Redesigning a minibinder for a Bro-N domain protein

The target was a bacterial Bro-N domain-containing protein.

Target sequence: MKQELAIFEGFKIRRIYDEDTETWYFSVVDIIRVLTQQPDYQAARNYWKVLKNRIAKEGSQVVTNCNQLKMEASDGKKYKTDAADPETLLRLIQSVPSPKAEPTISR

Starting minibinder: MDEVADALDRIVDGLGVSEATKNRMRLGIFIVREGIDPALTRRRFRRYIRELLKLLRFLIREDRAQ

This is the structural model for those sequences.
């Protein structure tokens, strides 16, 4: 499998095509970074760690539908990374709280 | 697929929802656009579009609840 980059509004989102499933798998953390507007990759990883635990406790299939794939990071090294197909990612977006839906200082 | 995604992008641009919500919609459209393989069957294509429309409907409802 060969890694590619897809670009969304200047954000780099890693993806790998799996010929056996005929499916593109996208780095979940890269999607989370865009979705939650995190300042860097490490912040996005931390966000995903917390969200993943919450989703798993709720019994959602989103976490079980994620695959760990080796993907190249910005340092040129490959790490096991949660990756998901388009269907799973669309459902993941629905599980991420909107910043506007969270309580604000002005109640 | 590019034509469908372009049409959906134009629809999103005209929706009466917040820009934050529009950006989430655009991310969903992007995932489907980039997830389309040239060998993608018509049934898989229809499934991706159906799931995308479910997401867009969800995001409209979420925006209205704020």
């Amino acid at each position: 499998m060969k890694q590619e980059l897809a670009i969304f509004e200047g954000f780099k989102i890693r993806r790998i095509y799996d010929e056996d499933t005929e499916t593109w798998y996208f780095s979940v953390v890269d999607i989370i970074r865009v979705l939650t507007q995190q300042p860097d990759y490490q912040a996005a990883r931390n966000y995903w760690k917390v969200l993943k635990n919450r989703i798993a406790k709720e019994g959602s299939q989103v976490v079980t539908n994620c695959n760990q794939l080796k993907m190249e990071a910005s340092d040129g090294k490959k790490y096991k990374t949660d990756a998901a197909d388009p269907e799973t990612l669309l459902r993941l977006i629905q599980s991420v709280p909107s910043p506007k839906a969270e309580p604000t200082i002005s109640r | 697929m590019d034509e469908v995604a372009d049409a959906l992008d134009r629809i999103v641009d005209g929706l009466g929802v917040s820009e934050a919500t529009k950006n989430r919609m655009r991310l969903g459209i992007f995932i489907v656009r980039e997830g389309i393989d040239p060998a993608l069957t018509r049934r898989r294509f229809r499934r991706y579009i159906r799931e995308l429309l479910k997401l867009l409907r969800f995001l409209i409802r979420e925006d209205r609840a704020q």

All structures here were computer models of binder and target together, and all outcomes were predicted from them, not measured.

The first step swapped binder Asn23, which only grazed target Phe8 and Glu9, for arginine (Asn23Arg). Predicted binding was essentially unchanged, so the starting design remained the template, the design to build on and beat. The arginine formed a salt bridge with target Glu9, hydrogen-bonded to the backbone of Val34 and touched Gln37. Such polar contacts may barely repay the cost of shedding water.

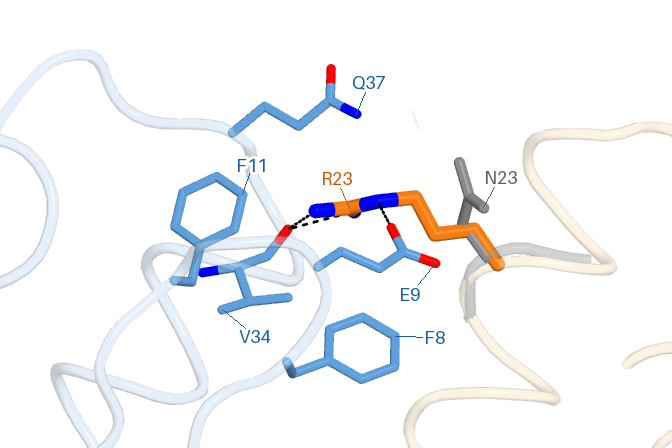
Asn23Arg near target Phe8, Glu9, Val34 and Gln37, with the old side chain gray, the new one orange and target residues blue. These views use one predicted model apiece and draw its polar contacts as dashes; only those that persist from model to model count as bonds in the text.

Glu51Arg reversed a charge in the binder's third helix, where the glutamate paired with target Arg91 but lay near the negative Glu87. The predicted effect was neutral, and the swap was dropped. Arginine touched target Leu90 and hydrogen-bonded to Gln94, but sat near Arg91, apparently trading one repulsion for another.

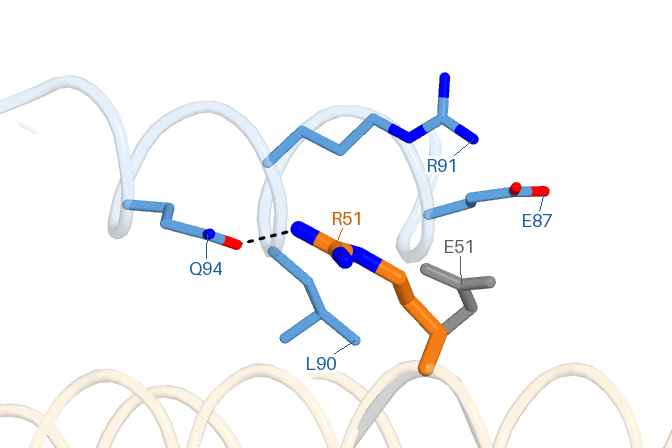
Glu51Arg beside target Glu87, Leu90, Arg91 and Gln94.

Ile31Ser changed a residue in the binder's second helix that nestled among the target's own Ile31, Pro86, Leu89 and Leu90. By the model, this variant was far less likely to bind. It could not be placed reliably on the target, so its contacts were unknown. A small, polar serine probably left this hydrophobic patch unfilled.

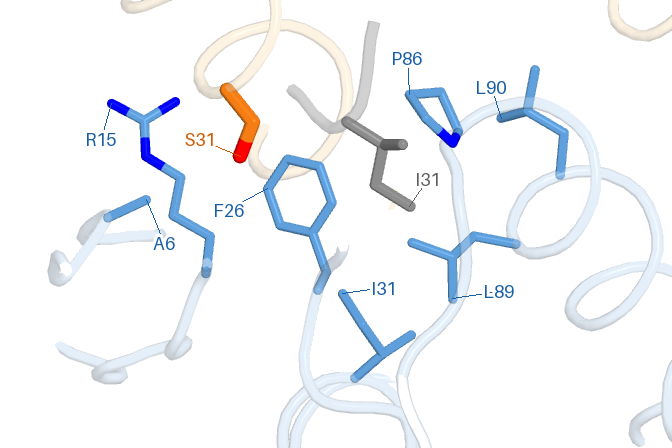
Ile31Ser overlaid on the template's pose, with target Ile31, Pro86, Leu89 and Leu90.

The next step combined Glu51Asp, at the binder position facing target Glu87 and Arg91, with Leu55Gly, whose leucine lay against target Leu90, Ile93 and Gln94. The pair came out behind in the prediction. Aspartate lost the salt bridge while staying near target Glu87, and glycine only brushed Gln94. Lost packing and glycine's tendency to loosen helices were plausible causes, though this step alone could not separate the swaps.

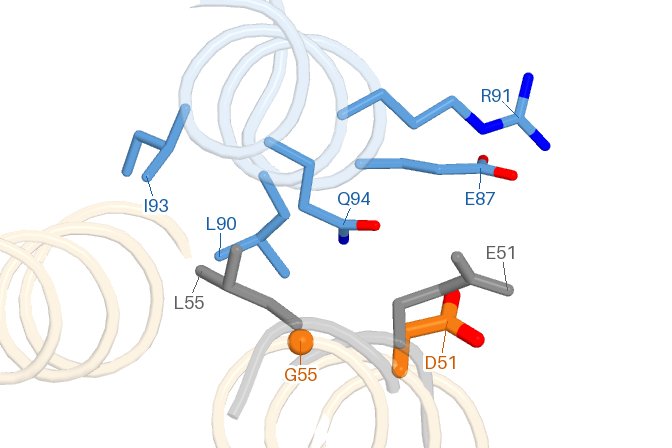
Glu51Asp and Leu55Gly with target Glu87, Leu90, Arg91, Ile93 and Gln94.

Phe30Ile and Arg47Gln came together. The binder's phenylalanine covered Ala6, Ile7, Phe8 and Ile13 on the target's strands, while its arginine formed a salt bridge with target Glu87. The modelled interface deteriorated. Isoleucine reached only target Phe8, and glutamine held no steady contact. Losing the broad ring, the charge pair or both could have been responsible.

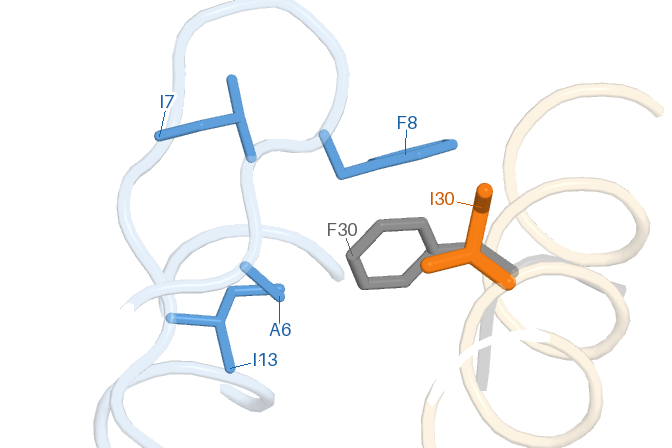
Phe30Ile against target Ala6, Ile7, Phe8 and Ile13.

Glu51Asp was then tried alone, shortening the binder side chain that paired with target Arg91. It drew level with the template in the prediction and was not kept. The salt bridge vanished again, which suggested that it was dispensable and that Leu55Gly had caused the earlier pair's setback.

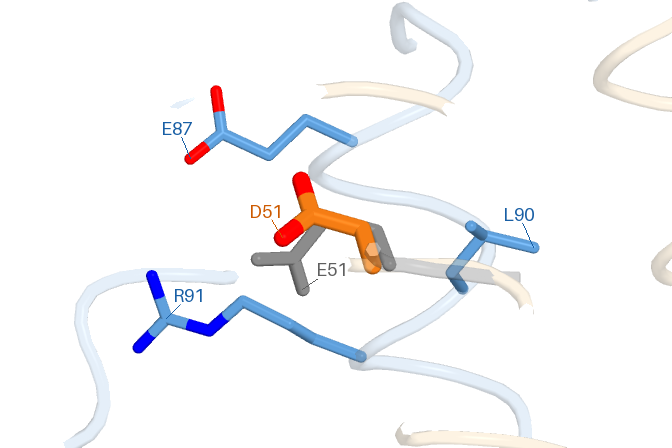
Glu51Asp near target Glu87, Leu90 and Arg91.

Tyr48Phe removed a hydroxyl from a third-helix ring resting on target Pro86, while Gln66Trp replaced the binder's terminal residue, which touched target Lys100. Together they were predicted to impair binding. Phenylalanine met target Pro86 and Glu87, tryptophan moved to Ala101, and binder Asp63 gained a salt bridge with target Lys100. These contacts did not explain the decline.

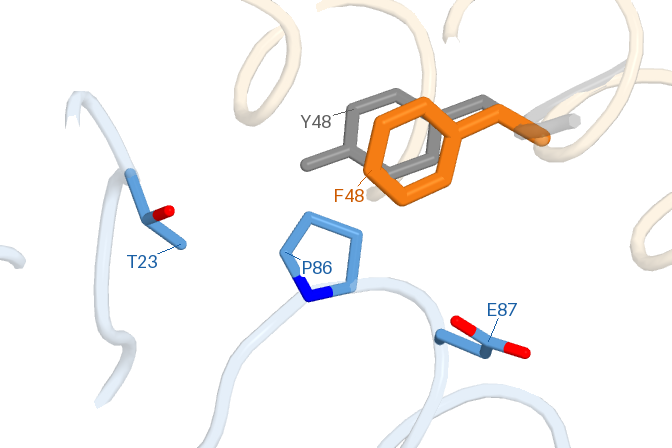
Tyr48Phe with target Thr23, Pro86 and Glu87.

Leu55Ile reshaped the binder side chain lying on target Leu90, Ile93 and Gln94 without changing its size. The predicted effect was negative. Isoleucine kept target Leu90 and Gln94 but missed Ile93, which also lost touch with binder Leu27, although binder Leu59 now reached it. Isoleucine branches closer to the backbone than leucine, so shape seemed to matter here as well as hydrophobicity.

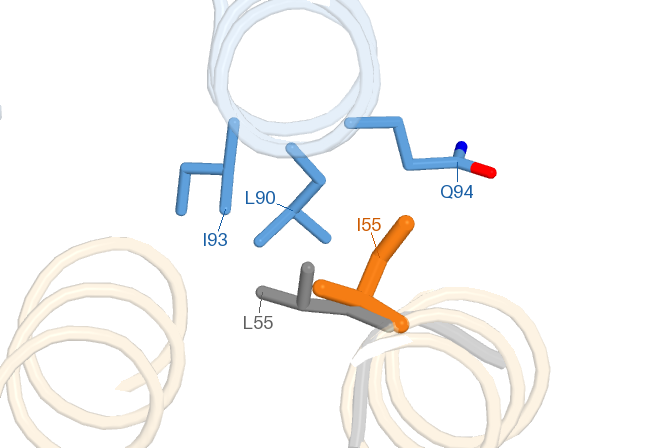
Leu55Ile facing target Leu90, Ile93 and Gln94.

Arg47His and Tyr48Gln altered neighbours in the binder's third helix that contacted target Glu87 and Pro86, respectively. The model found binding about as likely as before, and the template stayed. Histidine hydrogen-bonded to target Glu87, while glutamine only skimmed the surface. Neither the salt bridge nor the tyrosine ring appeared essential.

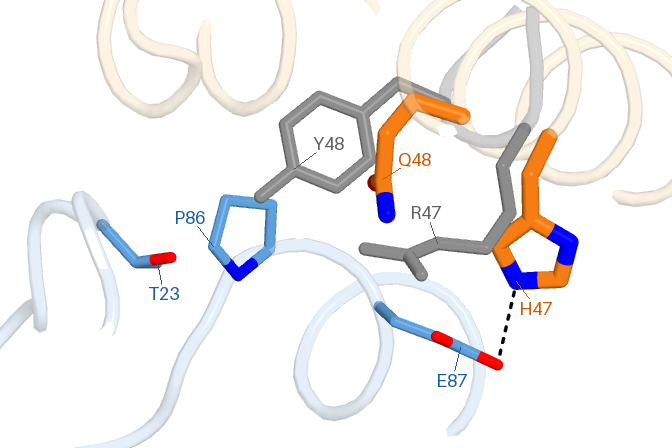
Arg47His and Tyr48Gln near target Thr23, Pro86 and Glu87.

Gly28Pro changed a spot in the binder's second helix that made faint contact with target Leu90 and Ile93. The variant fell behind in the prediction. Proline settled against target Ile93, but binder Leu27 lost that contact, and binder Arg24 let go of target Leu35 and Pro97. Proline cannot donate a backbone hydrogen bond, and probably distorted the helix carrying those residues.

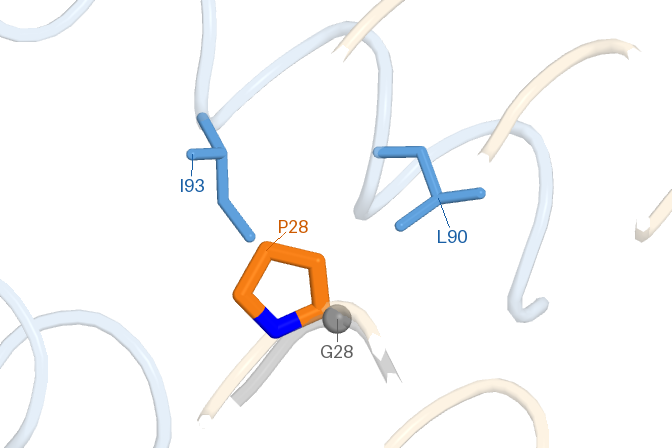
Gly28Pro beside target Leu90 and Ile93.

Gly35Met and Asp37Met followed. The glycine, in the binder's second helix, lay at the fringe of target Trp24, Phe26 and Pro86, and the aspartate, in the following loop, hydrogen-bonded to target Tyr17. Binding became less likely, by the model. Binder Met35 pressed against the residues glycine had skirted, and Met37 left target Tyr17 for Trp24. Crowding or the lost hydrogen bond may have outweighed the added hydrophobic contact.

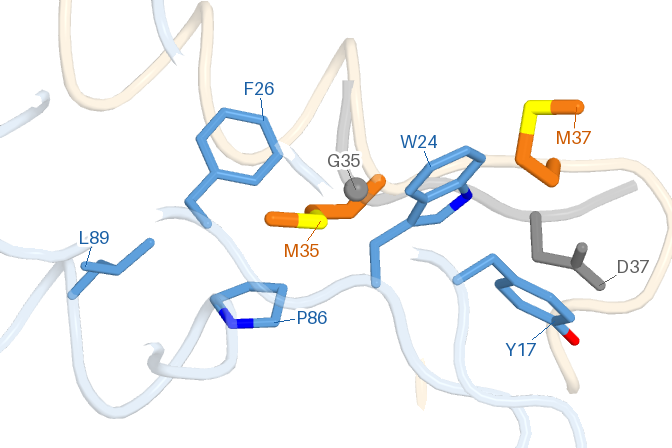
Gly35Met and Asp37Met among target Tyr17, Trp24, Phe26 and Pro86.

Arg47Tyr and Phe58Tyr replaced the binder's salt-bridge partner for target Glu87 and a third-helix ring leaning on target Gln94. The prediction hardly moved, and neither swap was retained. Binder Tyr47 hydrogen-bonded to target Glu87, and binder Tyr58 to the backbone of target Gln94. The new bonds perhaps offered little over the salt bridge and water they replaced.

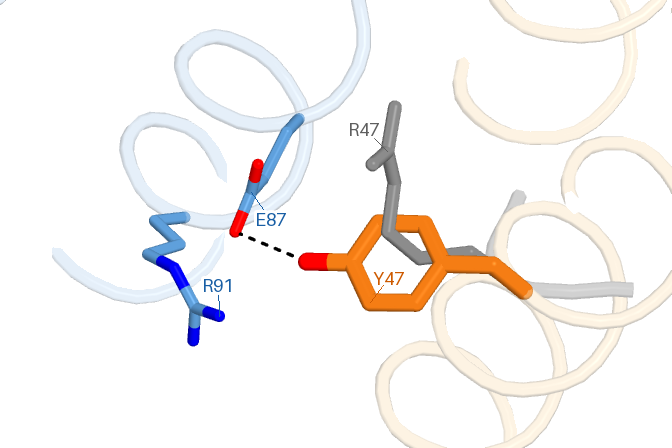
Arg47Tyr with target Glu87 and Arg91.

Gly35Ser revisited the binder glycine near target Trp24, Phe26 and Pro86, alongside Ala39Ser, at a loop position with no lasting target contact. The modelled interface improved, and this design became the template. Binder Ser35 rested on target Pro86, while Ser39 took over the hydrogen bond to target Tyr17 from binder Asp37, which now bonded to target Trp24. Small polar side chains may have allowed a better hydrogen-bond network, but neither swap could be credited alone.

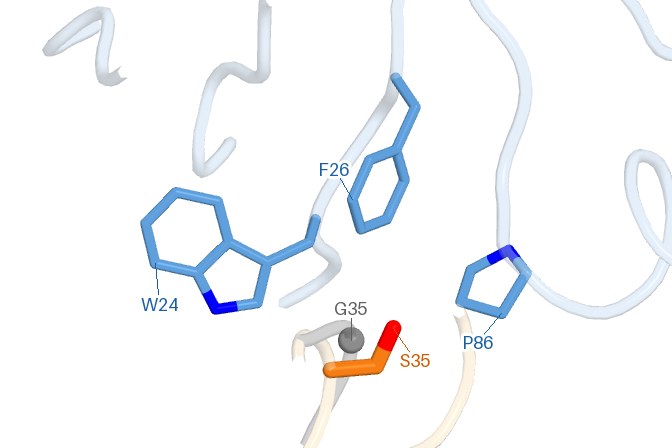
Gly35Ser beside target Trp24, Phe26 and Pro86.

On that template, Glu34Gln neutralized a second-helix residue that touched target Ala6 and Phe26 and held Arg15 through a salt bridge and a backbone hydrogen bond. The swap was predicted to improve binding and was carried forward. Glutamine kept the packing and backbone bond without the salt bridge, while binder Ser35 slipped off target Pro86. The contacts showed no obvious gain, but a neutral amide may have been cheaper to shield from water than a charged group.

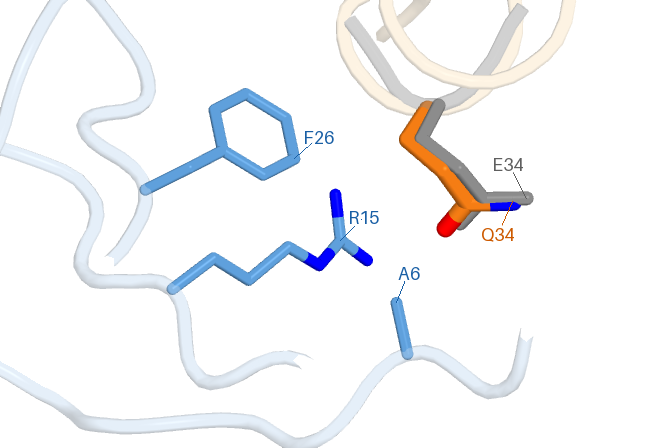
Glu34Gln with target Ala6, Arg15 and Phe26.

Phe30Met put a flexible chain in place of the binder ring that now spanned target Ala6, Ile7 and Phe8. Its predicted effect was negative. Methionine retained only target Phe8, and new contacts between binder Gln34 and target Arg15 did not compensate. This single swap suggested that the position needed the breadth of a ring.

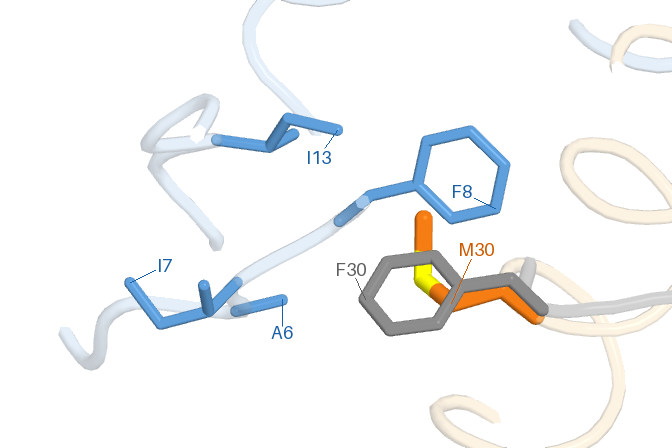
Phe30Met against target Ala6, Ile7, Phe8 and Ile13.

Arg24Ile was paired with Phe30Ala, at the same ring position. Binder Arg24 lay along target Leu35, Val96 and Ser98 and hydrogen-bonded to the backbone of Val96 and Pro97. The combination was predicted to impair binding. Isoleucine touched target Leu35 and Pro99 but lacked those bonds, and alanine met only Phe8. Both losses could have contributed, and the arginine's share was never isolated.

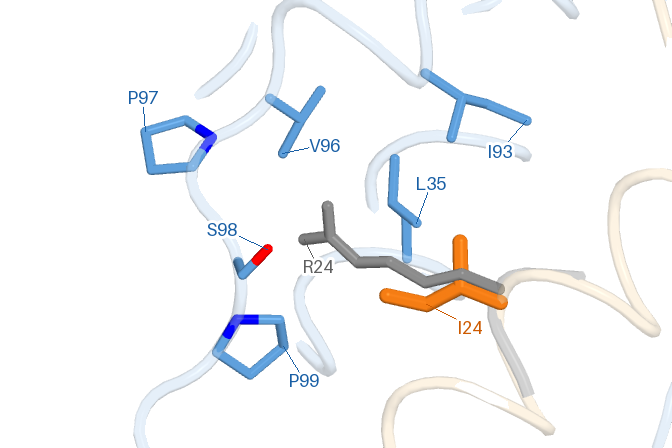
Arg24Ile near target Leu35, Val96, Pro97, Ser98 and Pro99.

Glu62Met changed a residue in the binder's third helix that scarcely reached target Ser98. Predicted binding held steady, and the template was left as it was. Methionine found no stable partner on the target, so the position was probably too peripheral to matter.

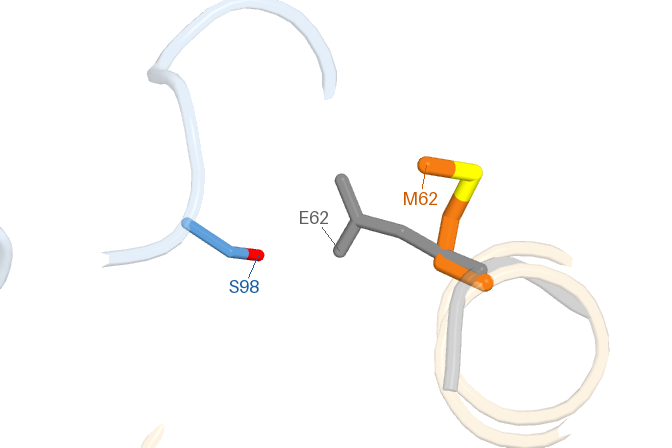
Glu62Met near target Ser98.

The best design overall carried Glu34Gln, Gly35Ser and Ala39Ser. It came out ahead of the start in the prediction, with a confidently modelled interface.

Final minibinder: MDEVADALDRIVDGLGVSEATKNRMRLGIFIVRQSIDPSLTRRRFRRYIRELLKLLRFLIREDRAQ

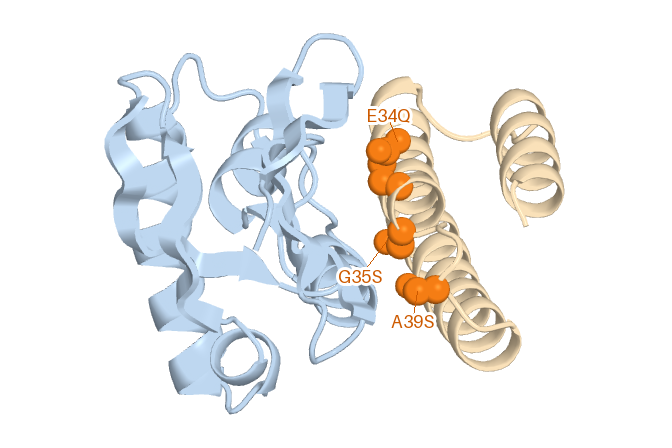
The final complex, with the target pale blue, the binder pale orange and the side chains changed by Glu34Gln, Gly35Ser and Ala39Ser as orange spheres.

For this target, the predictions favored a well-fitted hydrophobic center: binder Ile31 in the patch around target Ile31, Pro86 and Leu89, binder Phe30 across target Ala6, Ile7 and Phe8, and binder Leu55 against target Ile93 and Gln94. Binder Leu27 and Arg24 also made broad contact, though neither was swapped alone. Beside that center, the predictions preferred neutral glutamine at binder position 34 and serines together at 35 and 39, with the loop hydrogen-bonding to target Tyr17 and Trp24.

Binder positions 23, 47, 51 and 62 tolerated changes in charge, and extra contacts were no guarantee of a predicted gain. The predictions argued against a small polar residue at 31, giving up the ring at 30, shrinking or rebranching the leucine at 55, proline at 28, and paired methionines at 35 and 37.